The target is general odorant-binding protein 83a from the beetle genus Agrilus. The site is largely helical, mixing tyrosines and aliphatic side chains with many charged ones, and the binder is an antibody Fv.

Target sequence: MTTVTYFVAAVLLFCYYTNTNALLENYPPPEVLEYLKPYHTICTEKIGVSDDEVKNYKIEDNSEKMMCYMRCLGLESKWLTPDNKLQIDYIMETRLDSIADLVKNIVDNCKDVPDGTHECEKAYNLHKCAAKIEPERWFLP

Starting design: VH: QVQLQESGAEVMKPGASVKISCKATGYTFGPLIIEWMKQRPGGGLEYIGEIILKRGKAYYNEKFKGKATFTADTSSNTAYMQLSSLTSEDSAVYYCARKEAYRFYWGQGTTLTVSS VL: DIELTQSPATLSVTPGDSVSLSCRASQSVWTDVHWYQQKSHEPPRLLIKYSSMRNSGIPSRFSGSGSGTDFTLSINSVETEDFGMYFCGQRYGLPLTFGGGTKLEIK

This is the structural model for those sequences.
């Protein structure tokens, strides 16, 4: 008898989808959003970005702030090392099952993106590649 | 709320092996990663390594390779650390811990005493 | 390995004094330094996470600052329950490492 709880969860999920533009209706899965929420929270605070800046983000925006937000996500998950190495084995072992094929496709195609010159640029290059490889499923958490 | 419950204190002889458990209970998201720490009497903390419970994959601090072995039982959300070839230098309190972004959790500690 | 050096090793104060504890990293760890309080025979208690963020339930007399290599835990108006050991720990790189601790004791 938790009809109100189910309704609130469905509404929040719907709003999140509509703000990410042109995504698959079933993407991202609810459990992925719940898992990523703490990473979103710590990295928006650490970097000084707003929730709206993340929701409205366009991959063409290569500002230092947004690139470093992406690096924060990588560092907090241990998917990226402090010296910008992609931890492929760790990624494959810690990825959520519901997006396992998405993550594998991104890693297989994007693992060799350039480091760039700024310390946060590799993280941006990874996300830019991911957005190109998976244009309908990629999102910024 | 996530809680980490460790097994009870152990007294062991040199040369023996011991297995310490860490059971995770409560609400959790994503991969269940359990970290292990050592604290000698009057000393600081040392990171031994970690295990991804759902996969059984372990990562070790180089200092503890050959000393510590991690295993897991996913059906009970329990991580295990086996310490082999015990010496007096293994006498310590052993903590399991877990971090998910903002969320930090520590077990209560397992005291290991190695004496002849 | 990233080495954390805490100073001083011991700090003797009277309740009501304000104190600062230092933690210095051997290389930049951004803000990924966390402060713990530990009393005898207890697990560490997280006070400050990510250099400056108070953990839930931690009194406002505790504050943290720093980024890069130099980090400070401040306690304004020390209370009697504050005496014990204080550790910093970094989670920026593997292996995770901890400082040797600062003992806060009554003068």
């Amino acid at each position: 008898m938790t009809t109100v709880t189910y309704f609130v969860a469905a509404v929040l999920l719907f709003c999140y989808y509509t703000n990410t533009n042109a995504l698959l209706e079933n993407y991202p899965p609810p459990e992925v959003l719940e898992y990523l929420k703490p990473y979103h929270t710590i990295c928006t605070e650490k970097i000084g970005v707003s929730d709206d800046e993340v929701k409205n983000y366009k991959i063409e925006d290569n500002s230092e702030k947004m690139m470093c937000y992406m690096r924060c996500l990588g560092l907090e998950s241990k998917w990226l090392t402090p010296d910008n190495k992609l931890q492929i084995d760790y990624i494959m072992e810690t990825r959520l099952d519901s997006i396992a094929d998405l993550v594998k496709n991104i890693v297989d195609n994007c693992k060799d993106v350039p480091d760039g010159t700024h310390e946060c640029e590799k993280a941006y290059n990874l996300h830019k590649c991911a957005a190109k490889i998976e244009p309908e499923r990629w999102f910024l958490p | 709320q996530v809680q980490l419950q460790e097994s009870g204190a152990e007294v062991m002889k040199p040369g023996a092996s011991v297995k310490i458990s860490c059971k995770a209970t409560g609400y959790t998201f994503g991969p269940l990663i359990i970290e292990w720490m050592k604290q000698r009497p009057g000393g600081g903390l040392e990171y031994i390594g970690e295990i991804i419970l759902k996969r059984g994959k372990a990562y070790y601090n180089e200092k503890f390779k050959g000393k510590a072995t991690f295993t897991a039982d996913t059906s009970s959300n329990t991580a295990y650390m086996q310490l082999s070839s015990l010496t007096s230098e293994d006498s310590a309190v052993y903590y399991c811990a877990r971090k998910e972004a903002y969320r930090f959790y520590w077990g209560q500690g397992t005291t290991l005493t190695v004496s002849s | 390995d990233i080495e954390l050096t805490q100073s001083p090793a011991t700090l003797s104060v009277t309740p009501g004094d304000s104190v600062s504890l230092s933690c210095r990293a051997s290389q930049s760890v951004w803000t990924d330094v966390h402060w713990y309080q530990q009393k005898s025979h207890e697990p560490p208690r997280l006070l400050i996470k990510y250099s400056s963020m108070r953990n839930s339930g931690i009194p406002s007399r505790f504050s943290g600052s720093g980024s890069g290599t130099d980090f400070t835990l401040s306690i304004n108006s020390v209370e009697t329950e504050d005496f014990g050991m204080y550790f910093c720990g970094q989670r920026y790189g593997l292996p995770l490492t901890f400082g040797g601790g600062t003992k806060l004791e009554i003068k």

All structures and binding effects here come from computed models of the complex, not from measurement. Numbering is sequential along each chain. Binder residues are marked heavy or light, and unmarked residues belong to the target. Each variant is made from, and compared with, the best design so far, called the template.

We begin with R to E at heavy position 103, in CDR-H3, where the arginine has no consistent target contact. The substitution is predicted to be damaging. The variant cannot be placed reliably on the target, and the contacts do not explain the loss.

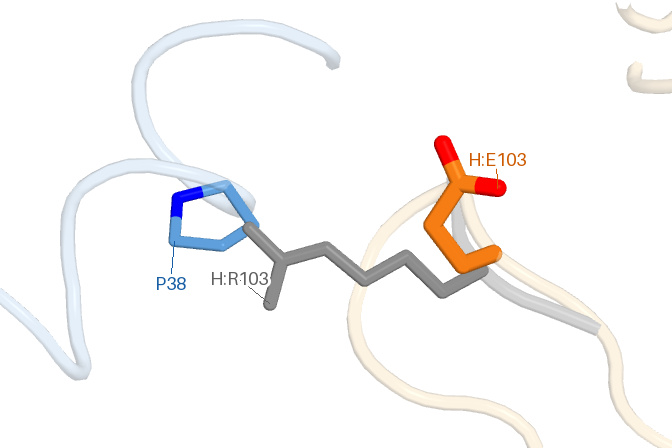
R to E at heavy 103, overlaid on the template's pose near P38, with the old side chain gray, the new one orange and target residues blue. Throughout, dashed lines are the polar contacts of just the one model drawn; a bond that most other predictions lack is treated as absent in the text.

Next comes Y to E at light position 50, in CDR-L2, whose tyrosine lies against I42 and E76 and hydrogen-bonds to the latter. This is predicted to be tolerated, with no clear change, so the template stays. The glutamate keeps I42 and pairs with K46 but sits near the like-charged E76. New contacts elsewhere on the light chain may offset the loss of three heavy-chain salt bridges.

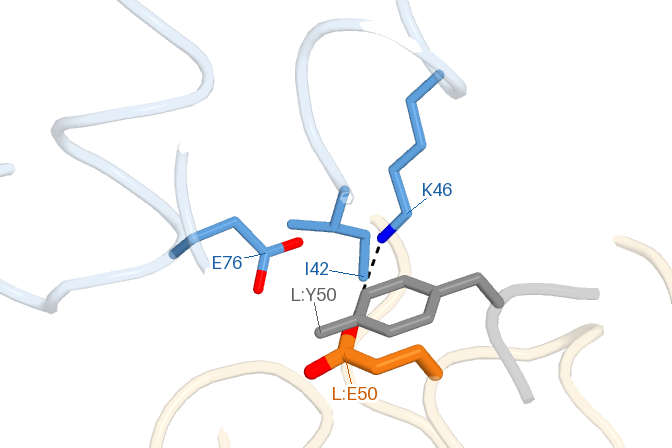
Y to E at light 50, with I42, K46 and E76.

In CDR-H2, heavy E50 forms a salt bridge with K78 and a hydrogen bond with Y90. Changing E to Q here brings a large predicted loss. No dependable pose emerges, but since glutamine is nearly the same size, the carboxylate's charge or hydrogen bonding probably matters.

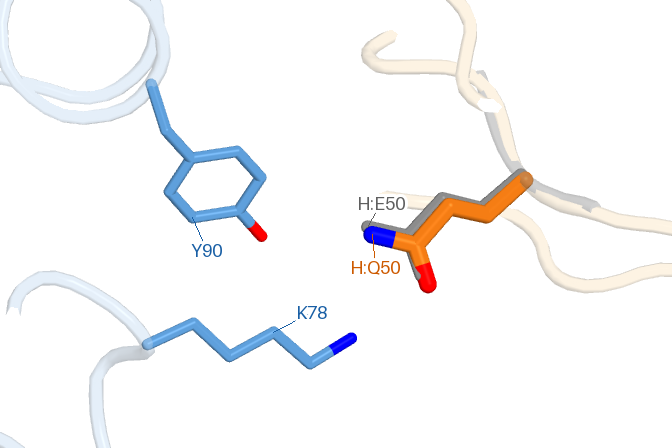
E to Q at heavy 50, overlaid on the template's pose with K78 and Y90.

Nearby, I to F at heavy position 52 replaces a side chain nestled against Y90, E93 and T94. Predicted binding is weaker. The variant's placement is uncertain; perhaps a rigid ring cannot fit where the branched isoleucine does.

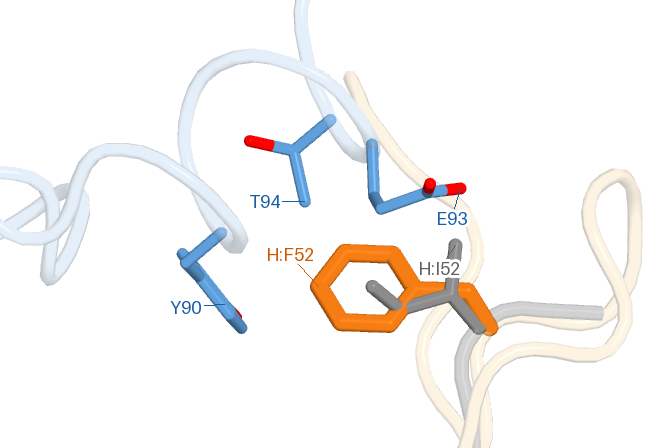
I to F at heavy 52, overlaid on the template's pose with Y90, E93 and T94.

Now consider W to E at light position 30, in CDR-L1, where tryptophan rests against E119. The result is a large predicted gain, and this variant becomes the template. Light E30 forms a salt bridge with R71, which plausibly outweighs its closeness to the negative E119. Elsewhere, heavy E100 meets P38 and light K49 meets I42, while the salt bridges from heavy E35 to K78 and heavy K99 to E76 disappear. Evidently, salt bridges are not all equally valuable.

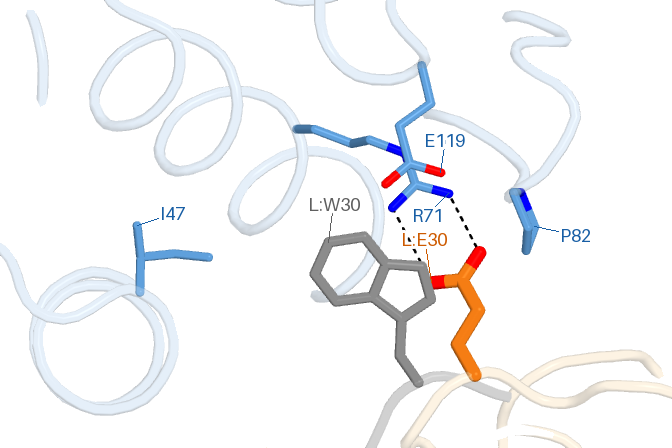
W to E at light 30, with I47, R71, P82 and E119.

In CDR-H1, G to S at heavy position 30 alters a residue that only grazes Y35 and L96. It is predicted to be severely damaging. Serine still brushes Y35, but neighbouring heavy F29 leaves Y35 and L96 for E34, suggesting that even a small side chain reshapes this loop.

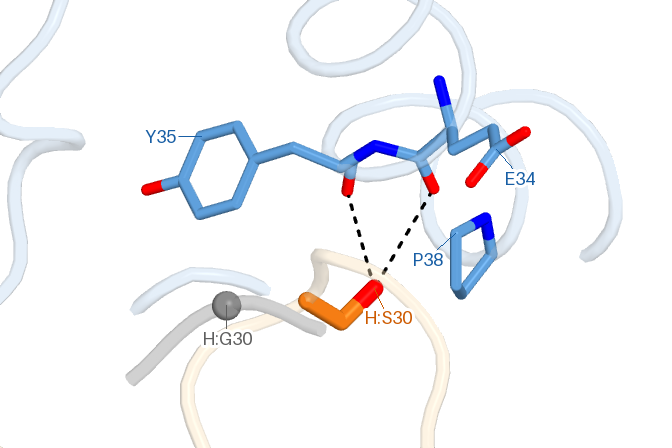
G to S at heavy 30, with the template overlaid on the variant's pose near E34, Y35 and P38.

The same glycine, at the edge of Y35 and L96, is next changed from G to P. Predicted binding is much weaker. Proline retains both glancing contacts, yet heavy F29 again loses L96 and picks up E34. Both results suggest that the loop needs a backbone shape that glycine adopts most easily.

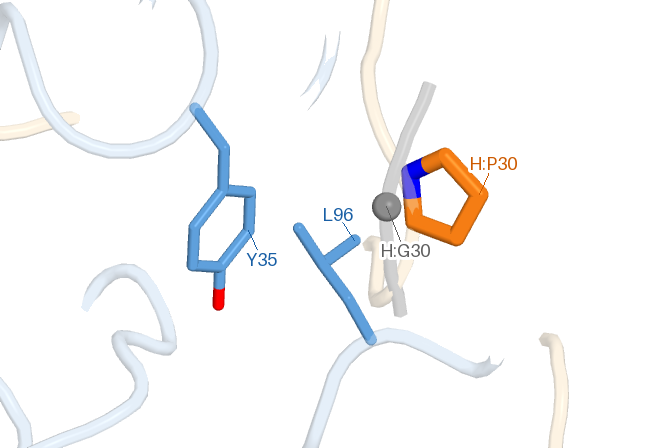
G to P at heavy 30, with Y35 and L96.

One residue along, P to S at heavy position 31 replaces a ring that sits against Y35 and T94. A large predicted loss follows. The model finds no reliable pose, so we can only infer that serine lacks the nonpolar surface or rigidity of proline.

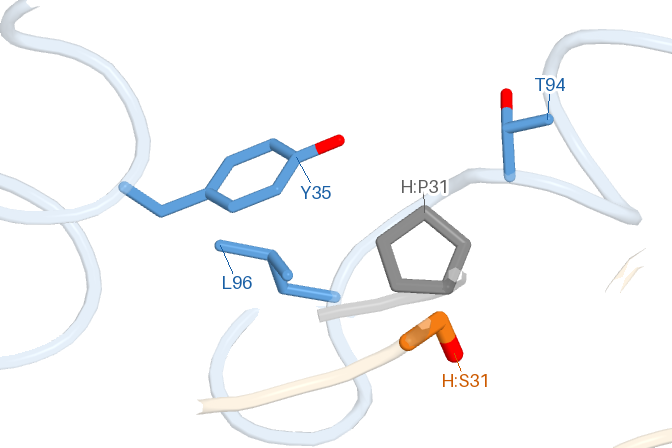
P to S at heavy 31, overlaid on the template's pose with Y35, T94 and L96.

In the current template, light Y50 touches I42, K46 and E76 and hydrogen-bonds to E76. Substituting Y to F is predicted to be damaging. The ring still meets I42 and E76, but the hydrogen bond and the K46 contact go, as does the salt bridge from light K49 to E45. Since glutamate is tolerated in the earlier template, this position seems to want a polar partner interaction as well as packing.

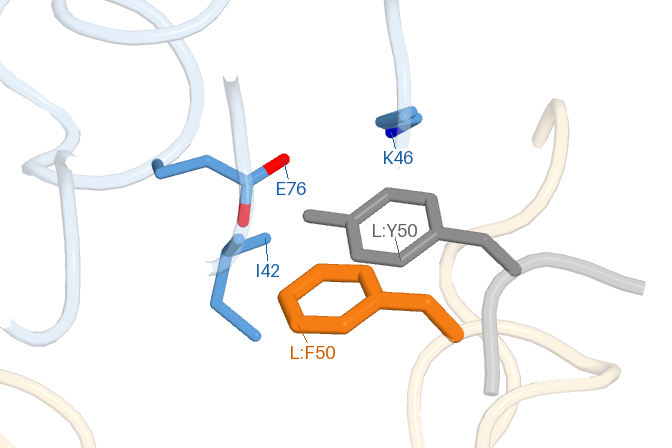
Y to F at light 50, with I42, K46 and E76.

Back in CDR-H1, take I to F at heavy position 33, where isoleucine makes only marginal contact with Y90 and T94. The predicted loss is large. Phenylalanine reaches Y35, the binder shifts, and heavy F29 gives up E31, Y35 and L96. The added bulk probably displaces better packing than it supplies.

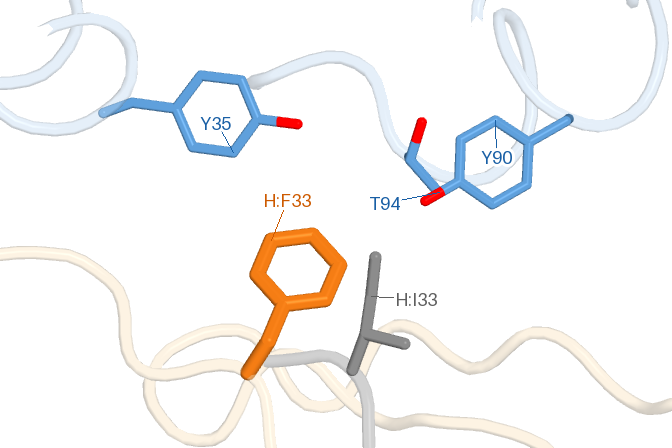
I to F at heavy 33, with Y35, Y90 and T94.

Another variant changes P to L at heavy position 31, the proline lying on Y35 and T94. Predicted binding is weaker. Leucine keeps both contacts, but heavy F29 loses Y35 and L96, and heavy E50 loses its salt bridge to K78. The loss is milder than with serine, suggesting that nonpolar surface replaces part of proline's role, though not its hold on the backbone.

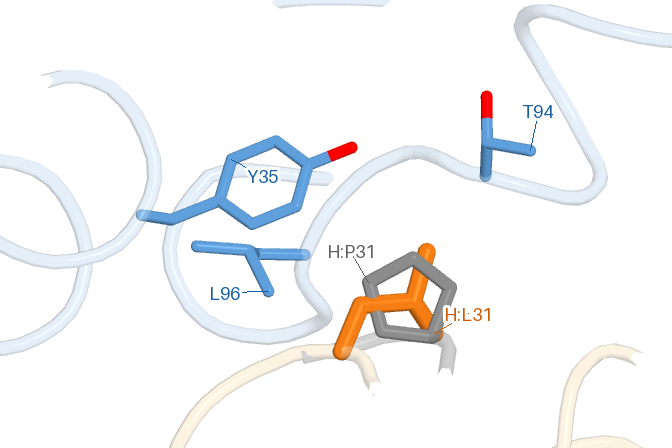
P to L at heavy 31, with Y35, T94 and L96.

In CDR-L1, T to F at light position 31 replaces a threonine that just reaches K46. This gives a predicted loss. The ring finds no lasting partner on the target, and the contacts offer no clear explanation.

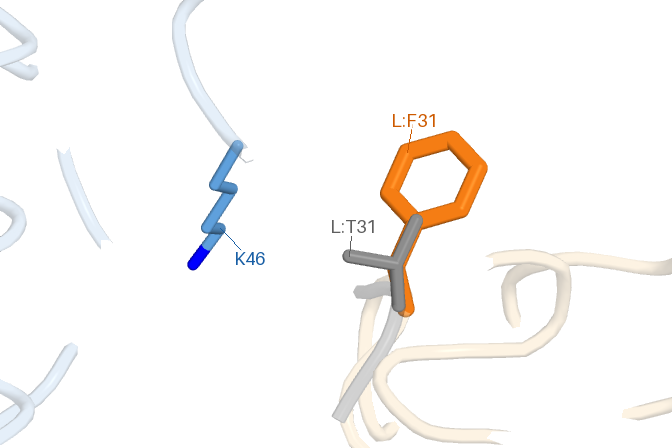
T to F at light 31, with K46.

In CDR-L3, L to S at light position 94 replaces a leucine that skims K78. The substitution is predicted to be advantageous and joins light E30 in the template. Serine makes no consistent target contact, so the cause is unclear; a small polar residue may simply suit the surroundings of a lysine better.

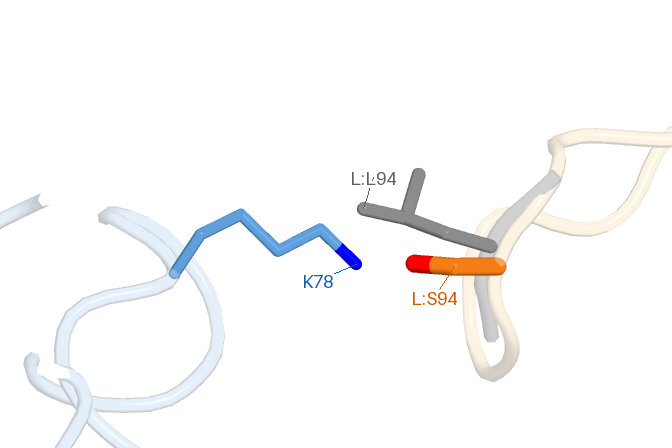
L to S at light 94, with K78.

Heavy Y59, in CDR-H2, lies against Y90. With Y to W at this position, predicted binding weakens. Tryptophan keeps Y90 and adds E93, so lost packing is not the explanation. Touching more of the target does not guarantee a better fit.

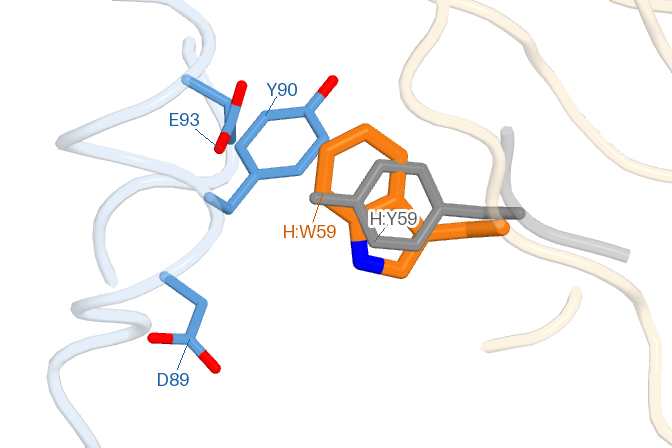
Y to W at heavy 59, with D89, Y90 and E93.

P to S at heavy position 31 is now tried in the template carrying light S94, where the proline still contacts Y35 and T94. It is predicted to be strongly damaging. Serine merely grazes L96, heavy F29 trades Y35 and L96 for E34, and heavy E50 loses its packing against Y90. This supports the idea that proline both supplies contact and organizes the loop.

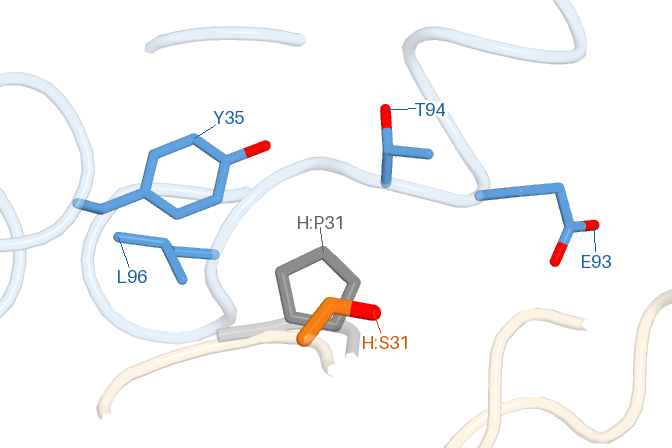
P to S at heavy 31, with Y35, E93, T94 and L96.

The best design overall carries W to E at light position 30 and L to S at light position 94. Its predicted binding is much stronger than that of the starting design, and its interface is modelled with confidence.

Final design: VH: QVQLQESGAEVMKPGASVKISCKATGYTFGPLIIEWMKQRPGGGLEYIGEIILKRGKAYYNEKFKGKATFTADTSSNTAYMQLSSLTSEDSAVYYCARKEAYRFYWGQGTTLTVSS VL: DIELTQSPATLSVTPGDSVSLSCRASQSVETDVHWYQQKSHEPPRLLIKYSSMRNSGIPSRFSGSGSGTDFTLSINSVETEDFGMYFCGQRYGSPLTFGGGTKLEIK

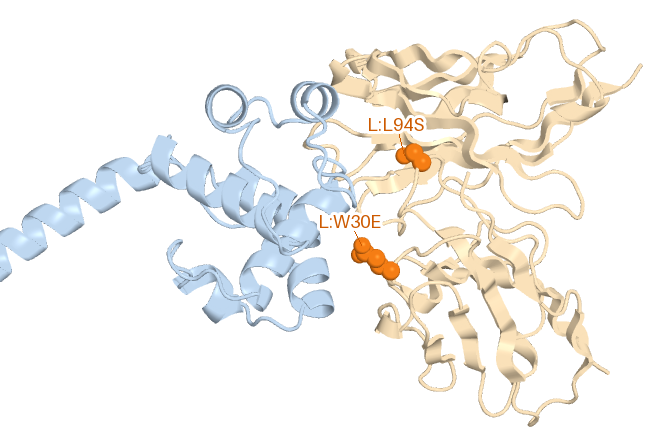
The final complex, with the target pale blue, the binder pale orange and the side chains that differ from the start as orange spheres.

What, then, does this target want? On the heavy chain, the predictions favor nonpolar packing around Y35, T94 and L96, supplied by heavy F29 and heavy P31 with a glycine between them. Around Y90 and E93, they favor a carboxylate at heavy 50, a branched aliphatic side chain at heavy 52 and tyrosine at heavy 59. Heavy R55 adds a salt bridge to D97, although no variant tests it.

On the light chain, the predictions favor an acid at light 30 to pair with R71, a small polar residue at light 94, and a side chain at light 50 that meets I42 while making a polar interaction. Light K49 and light M53 contact I42 and E45, and light Y92 contacts P82, all likewise untested. The changes to avoid are neutralizing heavy E50, reversing the charge of heavy R103, disturbing the glycine and proline of CDR-H1, and placing larger aromatic side chains at heavy 33, 52 or 59 or at light 31.